# Reading a Binding Interface Through Substitutions: The DUF2283 Domain-Containing Protein from Thermoprotei

Target sequence: MPSEIRLKYDRSSDALYIRVKESRIVDSEEIAPGIIVDYDEHGEIVGIEILGFSKKKIDLHRLVTEGPEAMVLEA

Starting binder, the first template: MSSEEIRALVRLLKRNRENGSEATVAFYLTYYSPEERDELKEVLAEEFSDHAEIFDAAIELAERGRDVSLEIDGIEFSFRAGPEEELRARRRQ

Folding the sequences together gives this model.
Amino acid sequence: MPSEIRLKYDRSSDALYIRVKESRIVDSEEIAPGIIVDYDEHGEIVGIEILGFSKKKIDLHRLVTEGPEAMVLEA
Amino acid sequence: MSSEEIRALVRLLKRNRENGSEATVAFYLTYYSPEERDELKEVLAEEFSDHAEIFDAAIELAERGRDVSLEIDGIEFSFRAGPEEELRARRRQ
């Protein structure tokens, strides 16, 4: 069964939550202002949290498929 | 599916959410032409305050074979390339 990608946008906080696999989160790192990456016990990415989403220009498709370092886009 | 049919579906889902009923829908993209997919994206962005980039990404991921669920405004969307059975039919039973 292919893994499901789960997206949740919280309009009140303007935050987008992305979960790319079902693993326990054991560590988190803010890699850029308002962009938080969640990791499992193996150091693999479980999810990404984007705060202030409407004010950022993020290629979501690339972020999910290639990871956060490949997708940091500067205005 | 026409833009008016999509809008009607979205408004029903919003009503179901407000009434505590199930507000879940699935879109199977192989049933939509490229033009119909563009209309789908546009209607969803209009109905959910122009968050077009979120819907665009979900649909693009689904076109490439990933199962995607998206929750926005208390409504859960599933985007999938093309299952043989329709989730919408099961919701009406």

Structures and binding outcomes here are both model predictions, and experiments might show something different.

## Helix 3 and the edge strand

Computationally, the binder carrying E53V + A57S, both on helix 3, binds unfavorably compared with the template. E53 packs on the target's F53, and V53 makes no steady contact with the target at all. S57 still packs on the target's L60, as A57 does. Valine is shorter than glutamate, so a lost reach to F53 may be part of the cost, though the two substitutions are not separated. The template stays as it was.

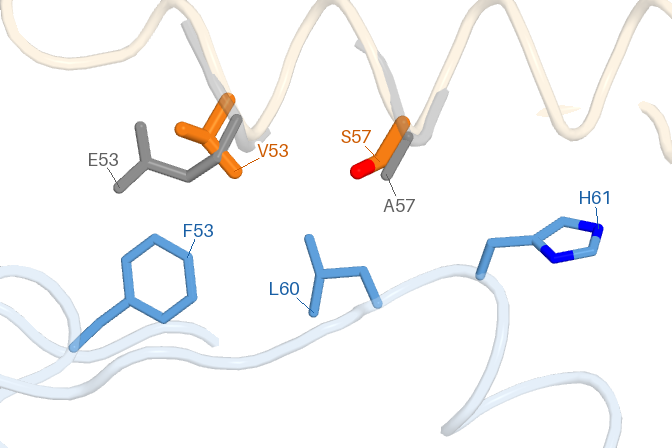
Close-up of E53V and A57S near the target's F53, L60 and H61, with old side chains gray, new ones orange and target residues blue. Dashes in these pictures mark polar contacts in a single prediction; the description keeps to bonds found in a majority of the models.

The next variant carries R66V + D67A + S69T, in the loop after helix 3 and on strand 2. On the target: probable improvement, by the model's ranking. R66 packs only on the target's I5, whereas V66 packs on M1, E4 and I5. A67 keeps the backbone hydrogen bond to I5 and adds one to S3. T69 keeps its backbone bonds to I5 and L7, loses a hydrogen bond to E4 and packs on R6. Valine's nonpolar side chain probably suits M1 and I5, but no single substitution can take the credit. All three carry forward into the new template.

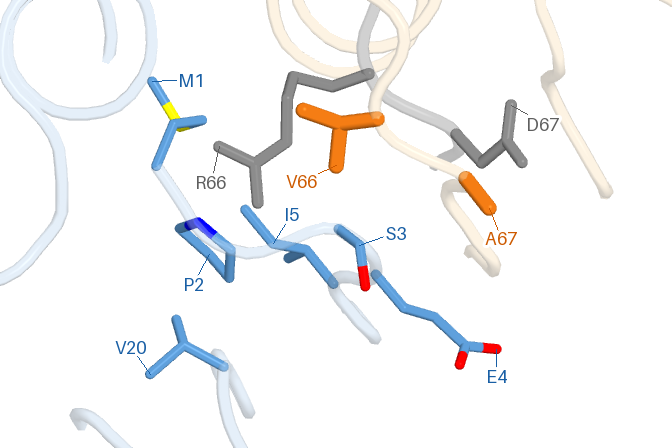
Close-up of R66V and D67A beside the target's M1, P2, S3, E4, I5 and V20.

V68N + L70N + I72F, all on strand 2 and applied to this new template, yields a much looser binder of the target, according to the model. In the template, V68 lightly touches the target's I5 and L7, L70 packs on L7, and I72 packs on Y9. The variant gives no settled placement for any of the three new side chains, so there are no new contacts to compare. Polar asparagines facing nonpolar I5 and L7 are a likely part of the problem. The template is kept.

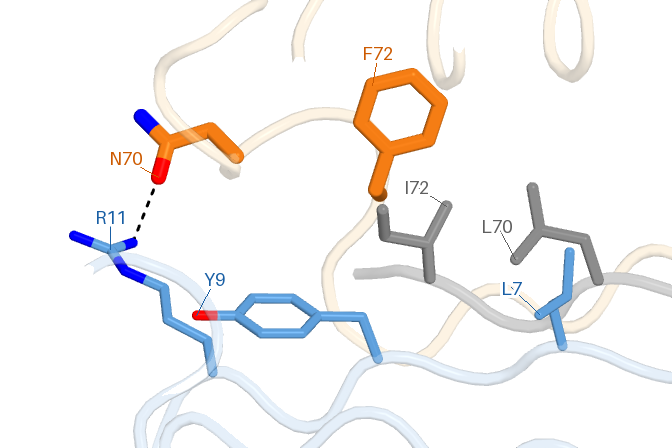
Close-up of L70N and I72F beside the target's L7, Y9 and R11.

## The middle of helix 3

When A57M + L61S is introduced into the template, predicted binding to the target is greatly weakened. M57 reaches more of the target than A57 does, packing on F53, I58 and L60. L61 packs on M1, I5 and V64, while S61 meets only L60, and the whole binder settles in a shifted position. Serine is small and polar, so it probably cannot replace leucine's nonpolar contacts. Neither substitution is carried forward.

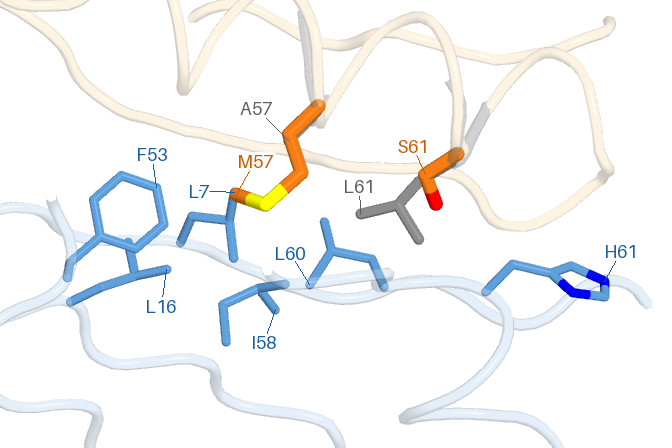
Close-up of A57M and L61S, with the old binder laid onto the new pose, near the target's L7, L16, F53, I58, L60 and H61.

In the presence of E53F + I54M + L61Y, binding to the target appears severely diminished in the model. The binder's new F53 packs on the target's Y9, F53 and L60, more than E53 touches. M54 gives up the target's F53 for L7 and K8 while staying on Y9, and Y61 keeps I5 and V64 but loses M1. On strand 2, E71 loses its backbone hydrogen bond with Y9. That lost pairing may outweigh the added aromatic contact. The template is unchanged.

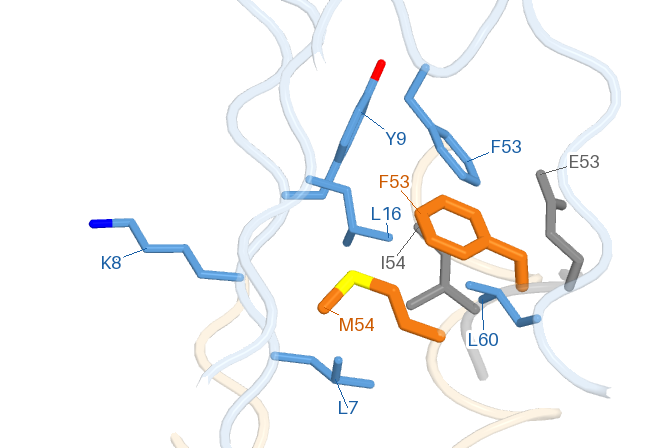
Close-up of E53F and I54M near the target's L7, K8, Y9, L16, F53 and L60.

What H51K + L61F + E76T produces, where the target is concerned, is predicted to be essentially unaltered binding. In the loop before helix 3, H51 packs on Y9 and hydrogen-bonds to R11. K51 stays on Y9 but places a like charge near R11. F61 keeps I5 and V64 without M1, and T76, on strand 3, loses E76's salt bridge with R6. Phenylalanine is large and nonpolar, which may offset some of these losses. A tie does not displace the template, so it carries on as before.

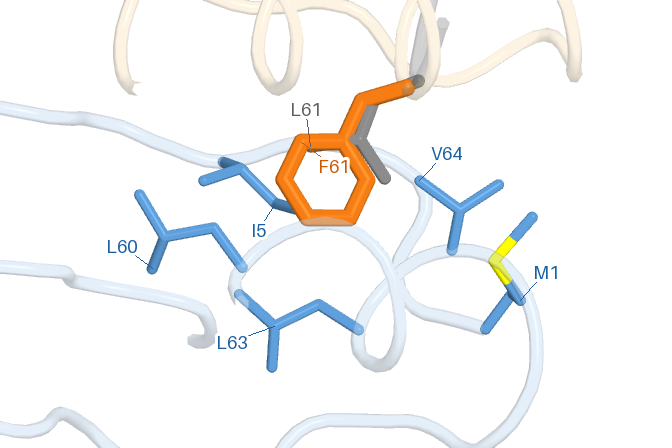
Close-up of L61F near the target's M1, I5, L60, L63 and V64.

Computationally, the binder carrying L61T + E71D binds far less favorably than the template. T61 packs on the target's H61 instead of M1, I5 and V64. On strand 2, E71 makes backbone hydrogen bonds with L7 and Y9 and packs on K8, while D71 only grazes L7. Threonine is smaller and more polar than leucine, a plausible reason for the lost nonpolar contact, but the strand's losses coincide with it. The template stands.

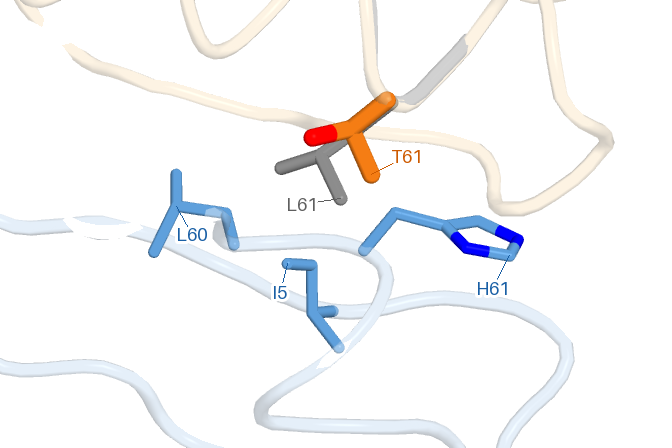
Close-up of L61T, with the old binder laid onto the new pose, near the target's I5, L60 and H61.

D50E + E53M + E71Q on the target: probable impairment, and a large one in the prediction. E50, in the loop before helix 3, keeps D50's salt bridge with the target's R11, and M53 still packs on the target's F53. The visible change is on strand 2, where Q71 keeps its backbone hydrogen bond with L7 but loses the one with Y9, along with its packing on K8. Glutamine lacks the negative charge that suits a lysine, which may contribute. The earlier template is retained.

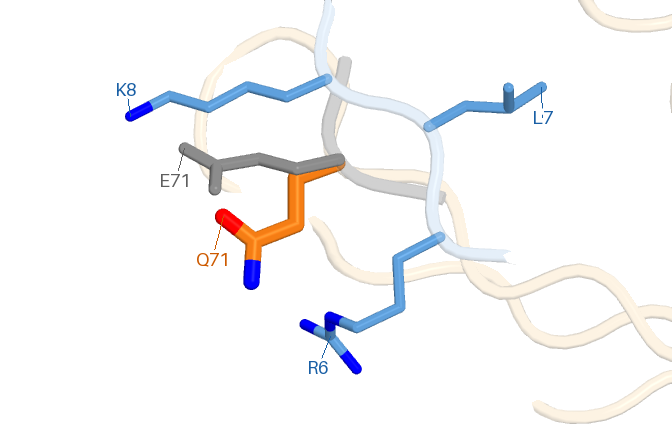
Close-up of E71Q beside the target's R6, L7 and K8.

## Where helix and strand work together

E53D + L70Y, applied to this binder, yields a looser binder of the target, in the model's estimate. D53 leaves the target's F53 and barely reaches L60. Y70 packs on both L7 and Y9, where L70 touches only L7. Nearby, I54 moves off Y9 toward L16 and L60. Aspartate is shorter than glutamate, so it may simply fall short of F53, and the added tyrosine contact does not make up the difference. Neither change is adopted.

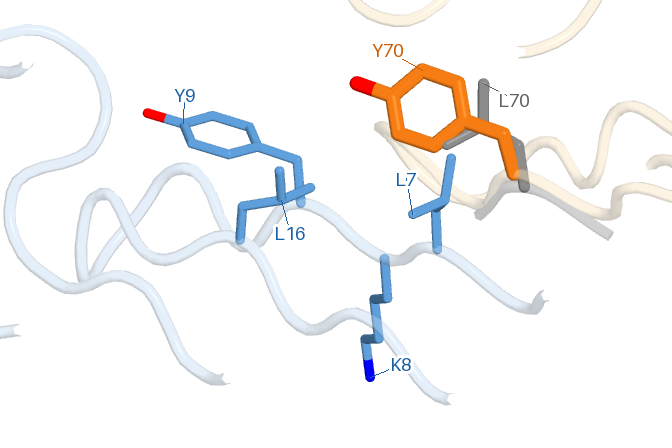
Close-up of L70Y near the target's L7, K8, Y9 and L16.

When E53Q + V68L is introduced into the template, binding to the target is predicted to be much weakened. Q53 still packs on the target's F53, and L68 packs more fully on I5 and L7 than V68 does. Away from the substitutions, L61 loses I5, while E60 and R64, also on helix 3, both lose V64. The contacts at the two changed positions do not explain so large a drop. The template remains in place.

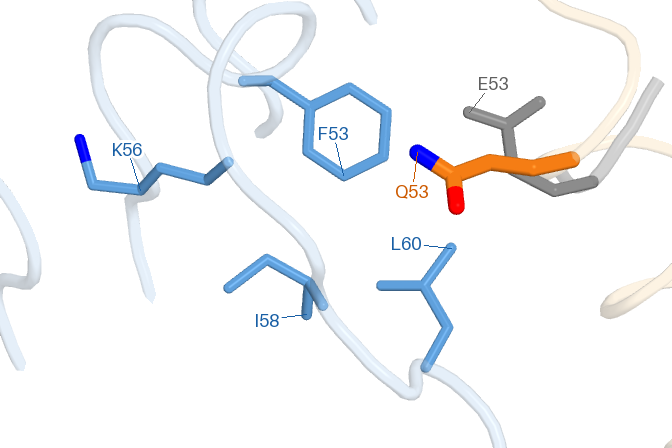
Close-up of E53Q near the target's F53, K56, I58 and L60.

In the presence of A57K + E71D, binding to the target appears strongly diminished, again as modelled. K57 packs on the target's F53 and L60, where A57 touches L60 alone. The binder's E53 loses its contact with F53. D71 keeps the backbone hydrogen bond with L7 but not the one with Y9, and no longer packs on K8. Aspartate's shorter side chain may not reach the lysine. The template goes forward without either substitution.

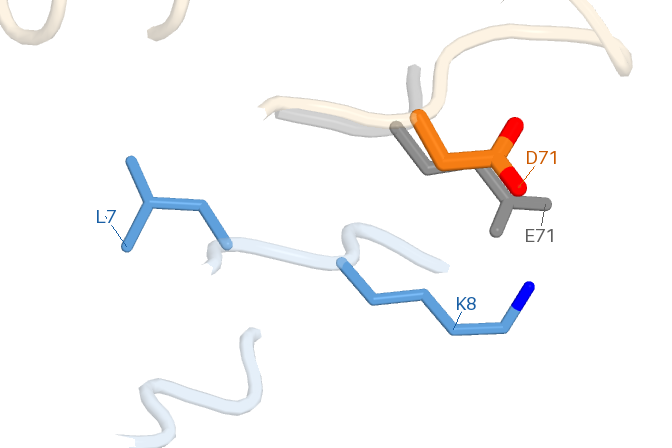
Close-up of E71D beside the target's L7 and K8.

What E60D + A67R + L70E produces, where the target is concerned, is much weaker binding, by prediction. D60 lightly touches the target's H61 instead of packing on V64. R67 keeps A67's backbone hydrogen bonds with S3 and I5 and adds a salt bridge with E4. E70 still packs on L7, but a charged side chain against leucine is a poor match and may cost more than the new salt bridge returns. All three are set aside.

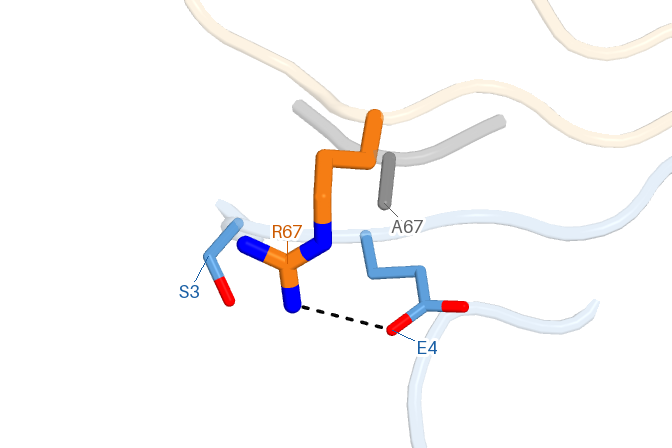
Close-up of A67R beside the target's S3 and E4.

Computationally, the binder carrying E53F + V66A + D73E binds far less favorably than the template. The binder's new F53 packs on the target's F53, as E53 does. A66 touches only I5, where V66 also meets M1 and E4. In the loop after strand 2, D73 forms a salt bridge with R11, and E73 has no steady contact. Alanine is smaller than valine, which probably accounts for the thinner contact at position 66. The template is not replaced.

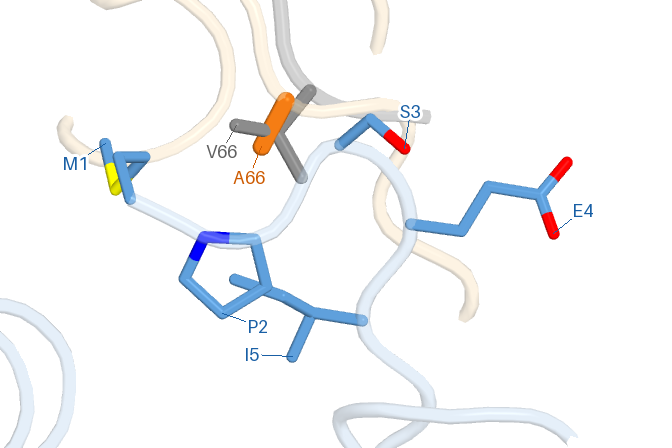
Close-up of V66A near the target's M1, P2, S3, E4 and I5.

## The turn from helix 3 into strand 2

L61V + R64K + G65F on the target: probable impairment, predicted to be large. V61 and K64 both pack on the target's H61, giving up L61's contacts with M1, I5 and V64 and R64's with V64. G65, in the loop, barely touches S3, while F65 packs on T65. Its neighbor V66 loses M1 and E4 and moves onto S3. Replacing glycine with a bulky aromatic may crowd this turn. The template keeps its original residues here.

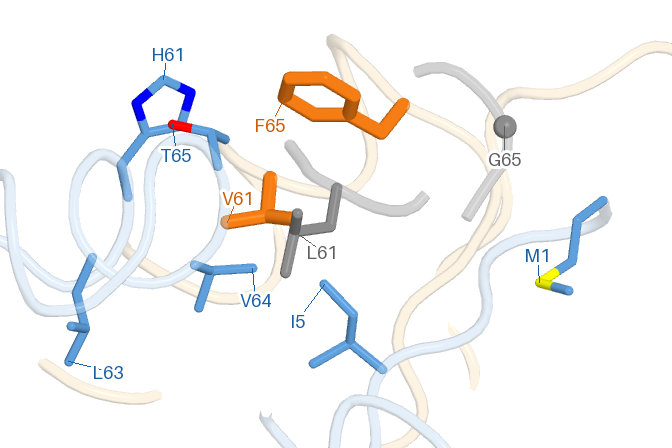
Close-up of L61V and G65F near the target's M1, I5, H61, L63, V64 and T65.

H51A + A67D, applied to this binder, yields a binder of the target equivalent to the template, in the model's view. A51 still packs on Y9 but loses H51's hydrogen bond to R11. D67 keeps the backbone hydrogen bonds with S3 and I5 and the packing on E4. Because those bonds come from the backbone, they may survive a change of side chain, even one that sets an acid near E4. With no predicted gain, the template continues.

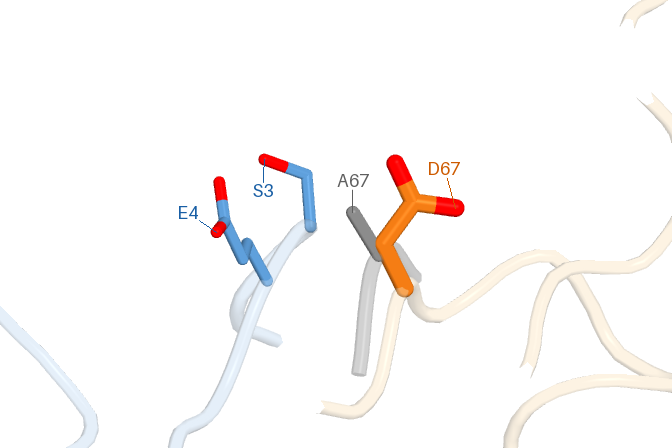
Close-up of A67D beside the target's S3 and E4.

When V66W + V68Y is introduced into the template, binding to the target is predicted to be far weaker. V66 packs on M1, E4 and I5, and V68 lightly touches I5 and L7. In the variant, neither new side chain has a settled placement, so its contacts cannot be read. Both aromatics are much larger than valine, and the space may not admit them. The two valines stay.

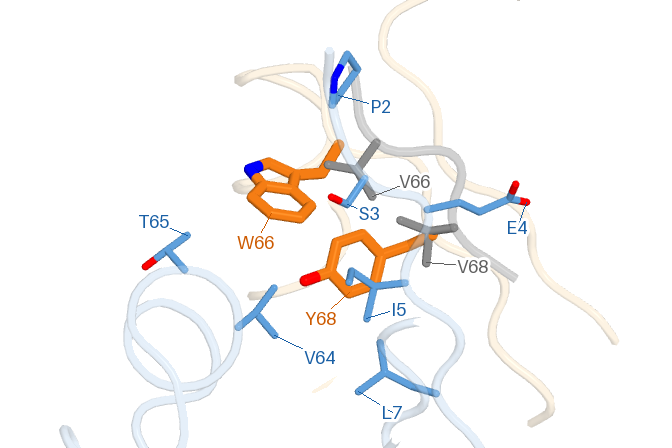
Close-up of V66W and V68Y near the target's P2, S3, E4, I5, L7, V64 and T65.

In the presence of A57R + A67Y + E76Q, binding to the target appears greatly diminished in the model. The template's A57 packs on L60, A67 pairs through its backbone with S3 and I5, and E76 forms a salt bridge with R6. None of the replacements settles into a reliable position. The contacts therefore cannot show which of the three matters most. The template is unaltered.

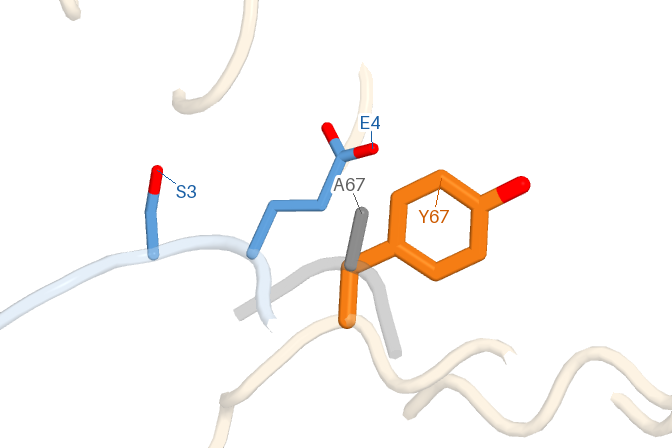
Close-up of A67Y beside the target's S3 and E4.

What S49P + R64E produces, where the target is concerned, is tighter binding, as predicted. Residue 49, in the loop before helix 3, has no steady contact with the target as either serine or proline. R64 packs on V64, while E64 packs on H61 and hydrogen-bonds to it. Glutamate can pair well with a histidine, a plausible reason for the gain, but S49P is not tested apart from it. Both substitutions join the template.

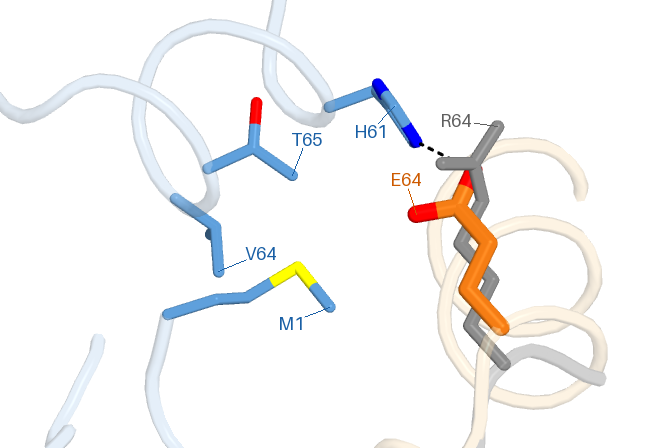
Close-up of R64E near the target's M1, H61, V64 and T65.

H51A + L87A on the target: probable wash, by the model's estimate. A51 keeps its packing on Y9 and loses the hydrogen bond to R11. L87, on helix 4, has no steady contact with the target, and neither does A87. The acids D50 and D73 also pair with R11, which may be why losing H51's bond costs so little. The template is retained.

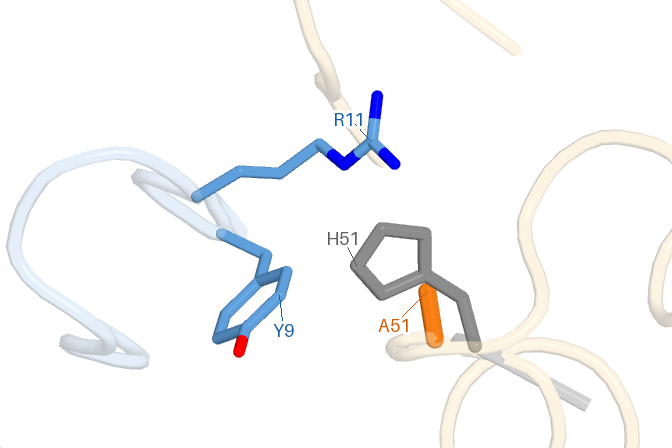
Close-up of H51A beside the target's Y9 and R11.

The best design overall is therefore the template carrying S49P + R64E + R66V + D67A + S69T, predicted to bind far better than the starting binder: MSSEEIRALVRLLKRNRENGSEATVAFYLTYYSPEERDELKEVLAEEFPDHAEIFDAAIELAEEGVAVTLEIDGIEFSFRAGPEEELRARRRQ

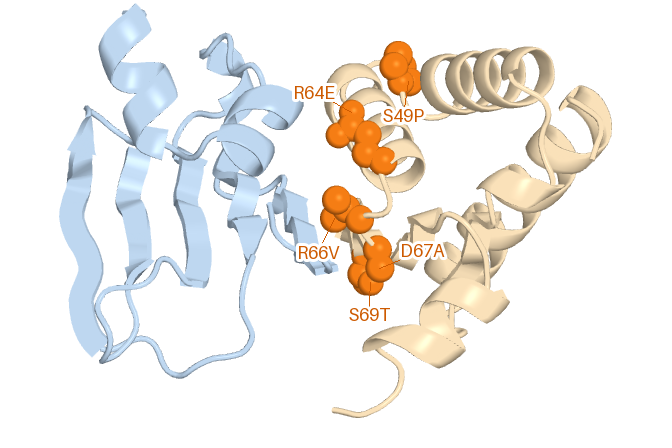
The whole final complex, with the target pale blue, the binder pale orange and the side chains that differ from the start shown as orange spheres.

## What this target wants from a binder

The predictions favor a binder strand that pairs, backbone to backbone, with the target's S3, I5, L7 and Y9. Along it, V68 and L70 supply nonpolar side chains against I5 and L7. Every replacement tried at these two positions sits in a losing variant, though never alone. E71 belongs beside K8: both aspartate and glutamine lose that contact and at least one backbone bond. Position 67 is more forgiving, since alanine and aspartate both appear acceptable there.

At position 66, the predictions favor a mid-sized nonpolar residue. Valine touches M1, E4 and I5, alanine touches less, and tryptophan finds no settled place. On helix 3, position 61 favors a large nonpolar side chain. Leucine serves well and phenylalanine is tolerated, while serine, threonine, valine and tyrosine all appear in losing combinations. Position 57 seems best left as alanine against L60, and E53 is best kept opposite F53, although the contacts do not fully explain why.

Near H61, glutamate at position 64 is favored, with the caution that it arrived together with S49P. Near R11, acids at positions 50 and 73 offer matching charge, while H51 looks replaceable. The things to avoid are polar or charged side chains facing I5 and L7, bulky aromatics at position 66, and changes to E71. Most of these lessons come from combined substitutions, so each is a good candidate for testing alone.